Client: The target is toluene 4-monooxygenase protein C, from bacteria, and the binder is a nanobody.

Target sequence: MHEVTMNFQKVSTLDELWEGDMAEVEVDGHVIVLVRPEGGAPRAFQGICPHQDIPLAEGKFDGRVLMCRAHQWTFDANTGKGINPGGCRLAEYAVKVDGDDILIAVEGVEPLFANC

Starting nanobody: EVQLVESGGGVVQPGGSLRLSCAASGFTSGIPSMYWYRQAAGIERELIASILSRGSTDYVDSVKGRFTISRDNSENTMYLQMNSLRAEDTGLYYCAKLRITVRFSSGGERVSLYWGQGTLVTVSS

Modelled complex:
Amino acid sequence: MHEVTMNFQKVSTLDELWEGDMAEVEVDGHVIVLVRPEGGAPRAFQGICPHQDIPLAEGKFDGRVLMCRAHQWTFDANTGKGINPGGCRLAEYAVKVDGDDILIAVEGVEPLFANC
Amino acid sequence: EVQLVESGGGVVQPGGSLRLSCAASGFTSGIPSMYWYRQAAGIERELIASILSRGSTDYVDSVKGRFTISRDNSENTMYLQMNSLRAEDTGLYYCAKLRITVRFSSGGERVSLYWGQGTLVTVSS
């Protein structure tokens, strides 16, 4: 059995990232979109749209729905699942909140690219 | 744990050359963006050269055409070739590796780096 060590690194704080906000984060070569959904805890997804090589942080976020700027693919920020088109999903990074600190671990996560 | 160790500093006459090295260890992932900084006495640390994860390079105006940043990924080593050295190039030279960047949609950006211990370069006649 192989043990996986998660190395959480502080990227932001709850004071900096308000509900309805998002940020682009790069950690150890991983491009990540960090979101704070309305009424939810921060979540971190692959930062590149699974359709094309477009940063999701350049799109729009309304506190529930992430929309890519290119072809306006949409994703539910509470689950990482595609809304339109359905069947897609975003890879998700582990997030921990410790006091006010938002931490991300990148081990074992690779971005998803493919038709859906 | 990430460790960065600089070497190659020394004393050189104006117009001379030095090659600095930064040996990196403790990495578990890809090819990060890396940087050279220098610090003259009584002055804040200054970014002078960068090499990004995709290989593009950039330099501060005062060193363009004289300094060249490069990287050997097979040896996990970054270099700074310094030619046509001047007295104002004297200082402590640090290598740095990108740990985290954050760019908020509302505005603002933060960068966090890993640092080496520095290597001293003295240019004097």

Where do they meet?

Consultant: Mainly along the target's strand residues Q9 to S12 and D21 to V27, plus loop residues such as E16 and D28. Numbering is sequential along each chain, not an antibody scheme. However plausible, all these structures and binding effects are computed, not measured. Each variant is compared with the parent, the best design so far.

Client: Take S to Y at position 29, R to N at 103 and R to T at 110. S29 and R110 hydrogen-bond to the target's D28 and V11 backbones; R103 and R110 pair with its E24 and E16.

Consultant: This ranks far lower, with no reliable pose. Losing the salt bridges may contribute, but no substitution is isolated.

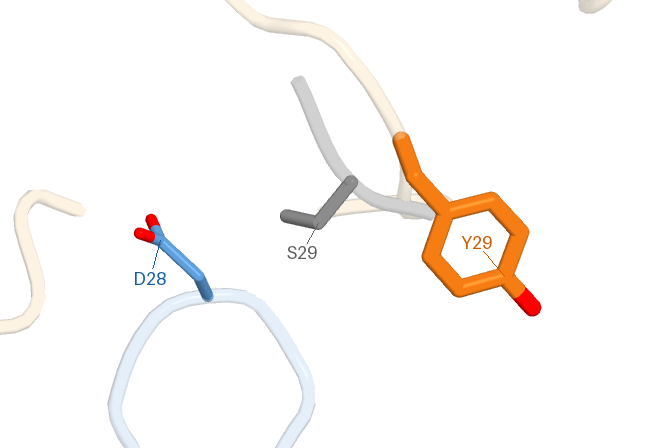
S to Y at position 29 on the parent's pose near target D28, with the old side chain gray, the new orange and target residues blue. In every panel, a dashed line is a polar contact in that particular model; the text goes by what most predictions agree on, which may be fewer bonds.

Client: And F to L at position 104, in CDR3? The ring rests against target S12, E16, L17 and A23.

Consultant: The calculation favors it, making it the parent. Leucine keeps only the E16 contact, while binder I100 gains target Q9. A smaller side chain may let the loop settle better.

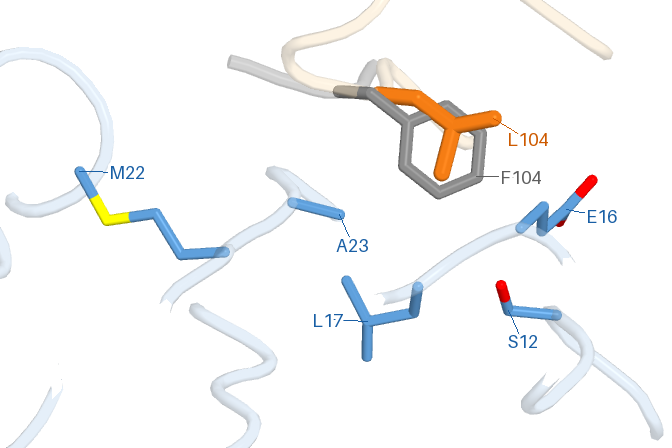
F to L at position 104, among target S12, E16, L17 and A23.

Client: What about S to Y at position 29, P to N at 32 and R to K at 103? On the target, S29 now hydrogen-bonds to H30 and E110, P32 grazes D28 and G29, and R103 holds E24 through backbone and charge.

Consultant: It comes out far behind in the prediction. The pose changes: Y29 meets target D28, N32 brushes E26, and K103's backbone pairs with M22, suggesting a disrupted strand alignment.

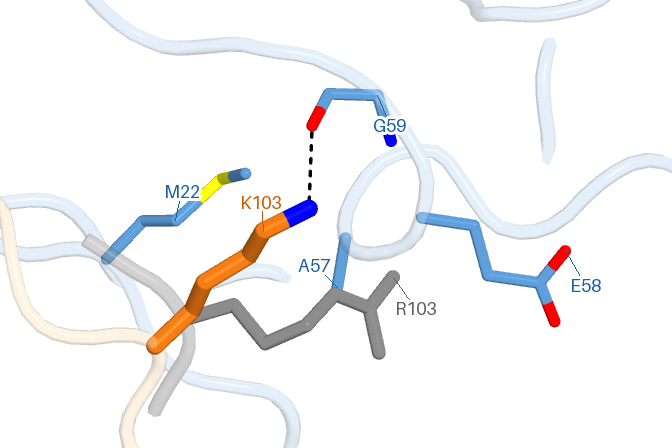
R to K at position 103, with the parent overlaid on the new pose near target M22 and G59.

Client: Consider R to P at position 99, T to V at 101 and S to R at 105. R99 hydrogen-bonds to target Q9 and D28, T101 pairs with E26's backbone, and S105 skims D21 and M22.

Consultant: The calculation strongly disfavors it, and no dependable pose emerges. Proline lacks an amide hydrogen and restricts the backbone, so it could disturb the pairing.

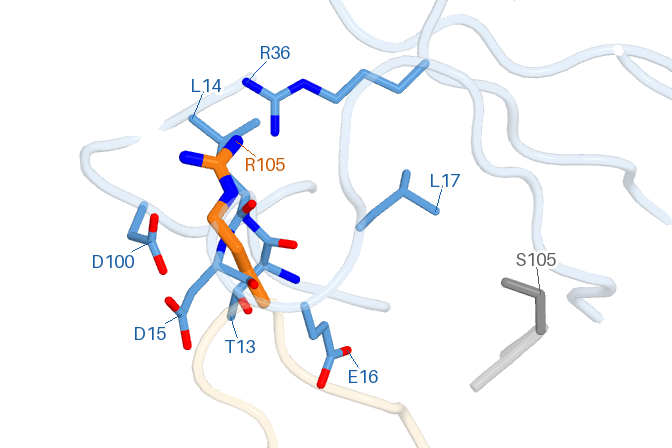
S to R at position 105 on the parent's pose, with target T13 to L17.

Client: How does L to D at position 98 fare? This CDR3 leucine lightly touches target E26 and D28.

Consultant: It is inferior by the score. Aspartate sits near target E26, and the like charges probably repel.

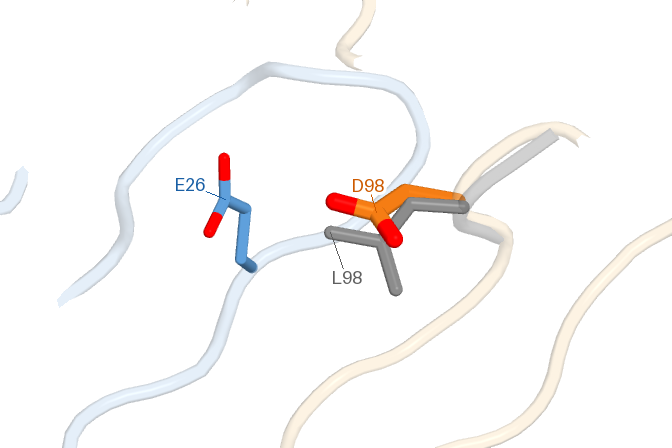
L to D at position 98, beside target E26.

Client: Then G to T at position 30, P to A at 32 and G to R at 108? Both CDR1 residues graze target D28 and G29; G108, in CDR3, has no lasting contact.

Consultant: Together they rank higher and are carried forward. T30 and A32 make no steady contact, while R108 forms a salt bridge with target E16, a plausible but unisolated cause.

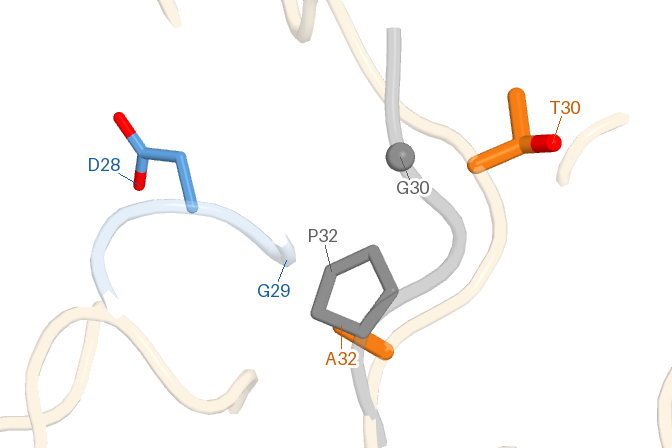
P to A at position 32 and G to T at 30, near target D28 and G29.

Client: What of S to R at position 105 alone? Serine just reaches target D21 and M22.

Consultant: It ranks about level, so the parent stays. Arginine gains a salt bridge to target D21, contact with M22 and a hydrogen bond to F61's backbone. The cost of immobilizing it may offset these.

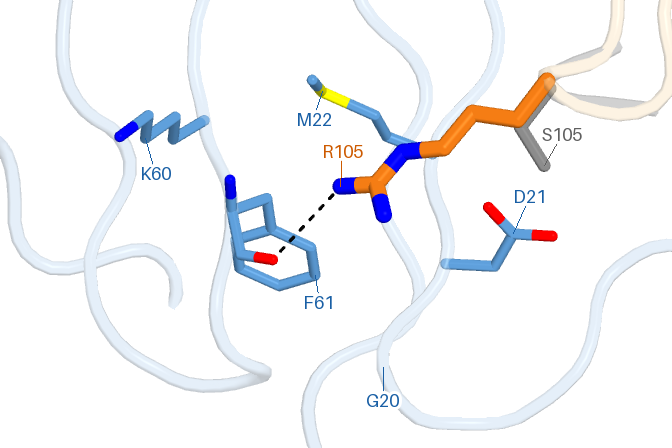
S to R at position 105, near target D21, M22 and F61.

Client: And I to L at position 100, T to V at 101 and L to F at 104? On the target, I100 contacts Q9 and V27, T101 the E26 backbone, and L104 E16.

Consultant: The variant comes out behind in the prediction. L100 trades target Q9 for V11, V101 adds packing against E26, F104 adds A23, and binder Y114 loses its packing against D28. Phenylalanine is a suspect, given the earlier comparison at 104.

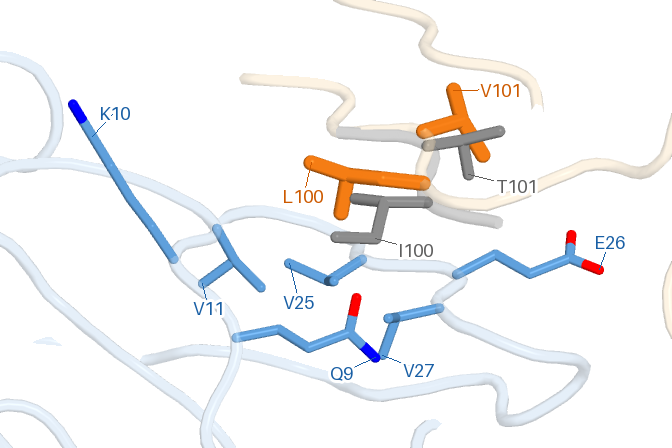
I to L at position 100 and T to V at 101, near target Q9, V11, E26 and V27.

Client: What about V to K at position 102? Valine nestles against target V11 and V25.

Consultant: It is far inferior by the score, without a trustworthy pose. This hydrophobic patch probably cannot accommodate a long, charged side chain.

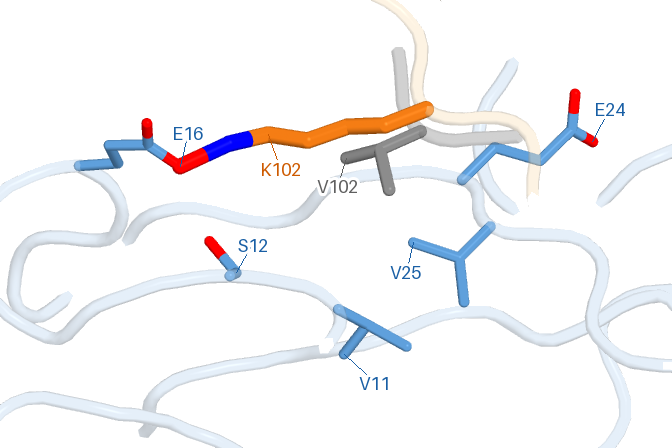
V to K at position 102, near target V11 and V25.

Client: Take I to L at position 100, L to T at 104 and R to F at 110. I100 touches target Q9 and V27, L104 touches E16, and R110 bonds to E16 and V11's backbone.

Consultant: That ranks far lower and cannot be placed reliably. Phenylalanine cannot replace arginine's polar bonds, though the other substitutions may also matter.

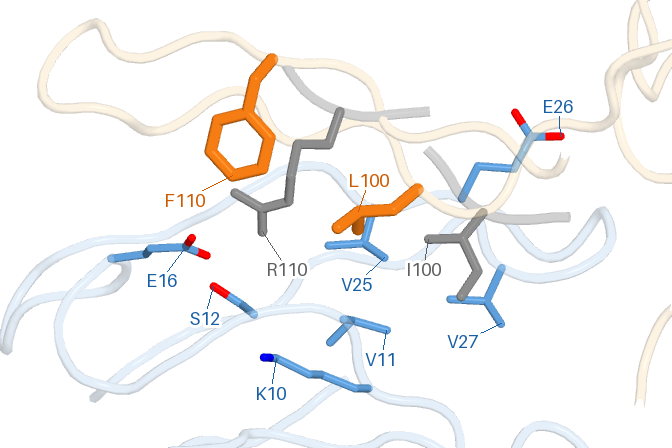
I to L at position 100 and R to F at 110, near target V11, E16 and V27.

Client: And T to G at position 30? Threonine has no stable target contact.

Consultant: Glycine comes out ahead in the prediction and joins the parent. It brushes target D28, G29 and H30, and binder S29 gains a hydrogen bond to target E110. Flexibility may let CDR1 approach, and the earlier combined gain probably came from position 32, 108 or both.

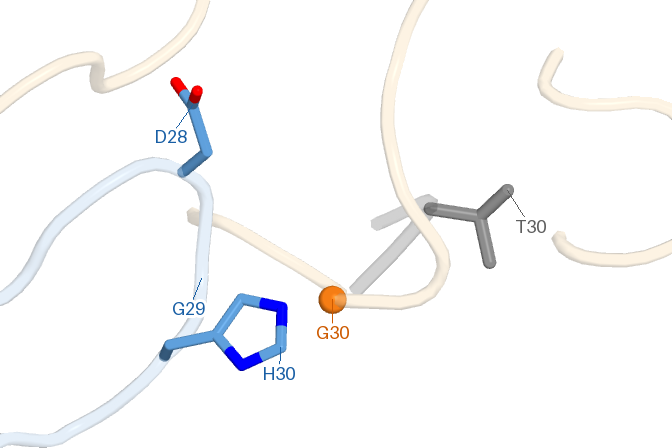
T to G at position 30, with the earlier binder overlaid on the new pose near target D28, G29 and H30.

Client: How about I to E at position 100? Isoleucine now lies against target Q9, V11 and V27.

Consultant: It is heavily disfavored by the calculation. Glutamate retains only V27, and binder S105 loses a hydrogen bond to target D21. A charge likely suits this largely nonpolar surface poorly.

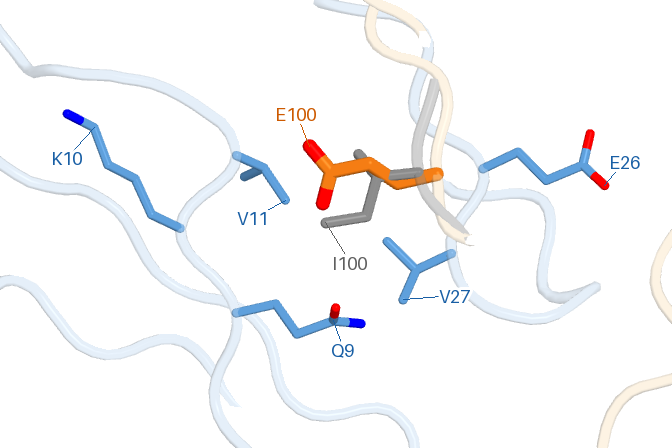
I to E at position 100, near target Q9, V11 and V27.

Client: And T to V at position 101 alone? Its backbone pairs with target E26.

Consultant: The prediction is essentially a tie, and threonine stays. Valine keeps the backbone bond and leans against E26, suggesting the hydroxyl is dispensable.

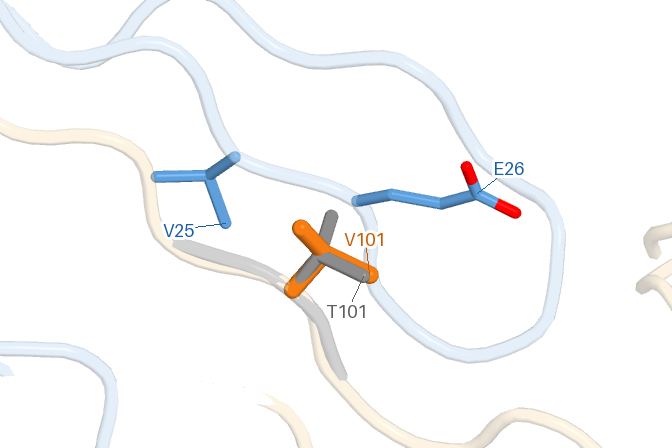
T to V at position 101, beside target V25 and E26.

Client: What of R to S at position 99? Arginine hydrogen-bonds to target Q9 and, backbone to backbone, D28.

Consultant: Serine ranks lower. Both bonds persist; binder Y114 gains one to target Q9, while S105 loses its bond to D21. These contacts do not clearly explain the drop.

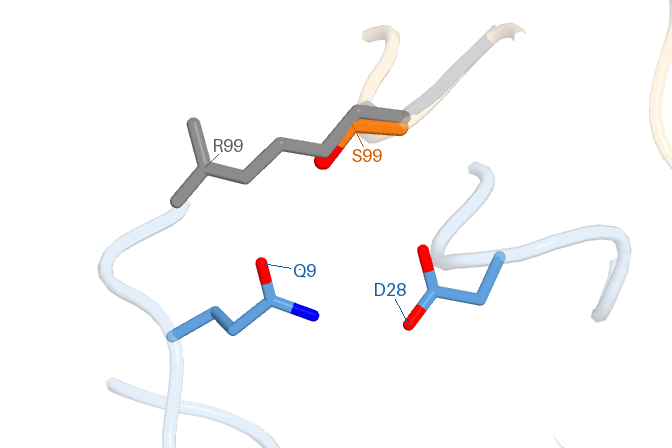
R to S at position 99, near target Q9 and D28.

Client: Consider A to L at position 32, L to F at 98 and Y to E at 114. A32 and L98 skim the target around E26 and D28; Y114 rests against D28 and hydrogen-bonds to it.

Consultant: This falls far behind in the prediction, with no credible pose. Added bulk, or another negative charge near target D28, could be responsible.

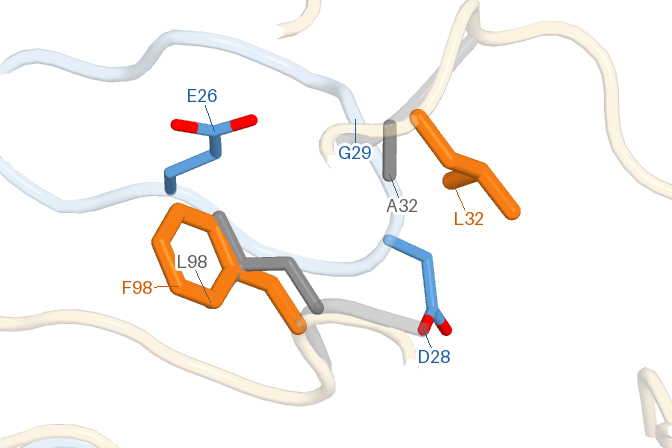
A to L at position 32 and L to F at 98, near target E26, D28 and G29.

Client: And G to S at position 30? Glycine lightly contacts target D28, G29 and H30.

Consultant: The calculation disfavors it. Like threonine, serine makes no steady contact, again suggesting that this spot suits glycine's small size or flexibility.

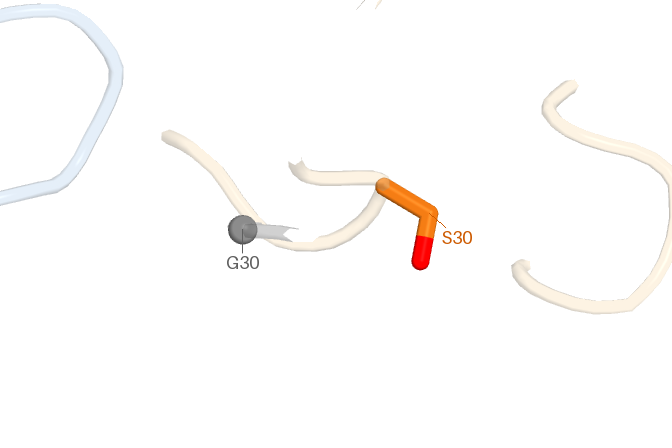
G to S at position 30, with the parent overlaid on the new pose.

Client: Which design ranks highest overall?

Consultant: This one: EVQLVESGGGVVQPGGSLRLSCAASGFTSGIASMYWYRQAAGIERELIASILSRGSTDYVDSVKGRFTISRDNSENTMYLQMNSLRAEDTGLYYCAKLRITVRLSSGRERVSLYWGQGTLVTVSS

It carries P to A at position 32, F to L at 104 and G to R at 108. It is far superior to the start by the score, with a confidently predicted interface.

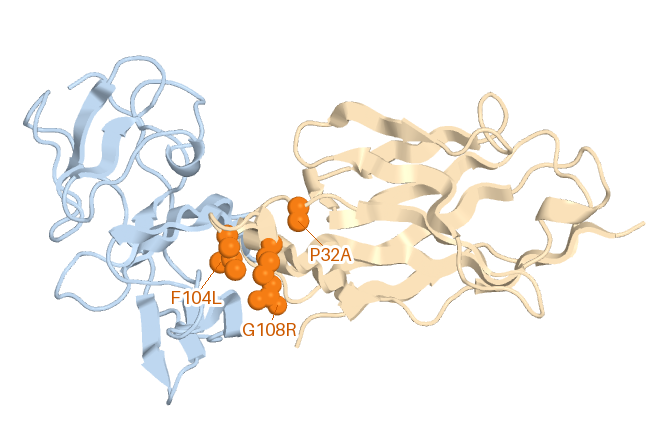
The final complex, with the target pale blue, the binder pale orange and side chains differing from the start as orange spheres.

Client: So what does this target want?

Consultant: The predictions favor a CDR3 whose backbone at 99, 101 and 103 pairs with target D28, E26 and E24. Hydrophobic I100 and V102 cover target V11, V25 and V27. Leucine is preferred to phenylalanine at 104 and arginine to serine at 99, while 101 tolerates valine and 105 arginine.

Around that core, R110 holds target E16 and V11, and Y114 holds target D28; R108's salt bridge is not evident in the final model. In CDR1, glycine is favored at 30, with T28 and S29 bonding to target H30 and E110. In CDR2, R54 pairs with target D53.

The predictions argue against charges at 100 or 102, an acid at 98 and, less certainly, proline at 99 or replacing R103, R110 or Y114.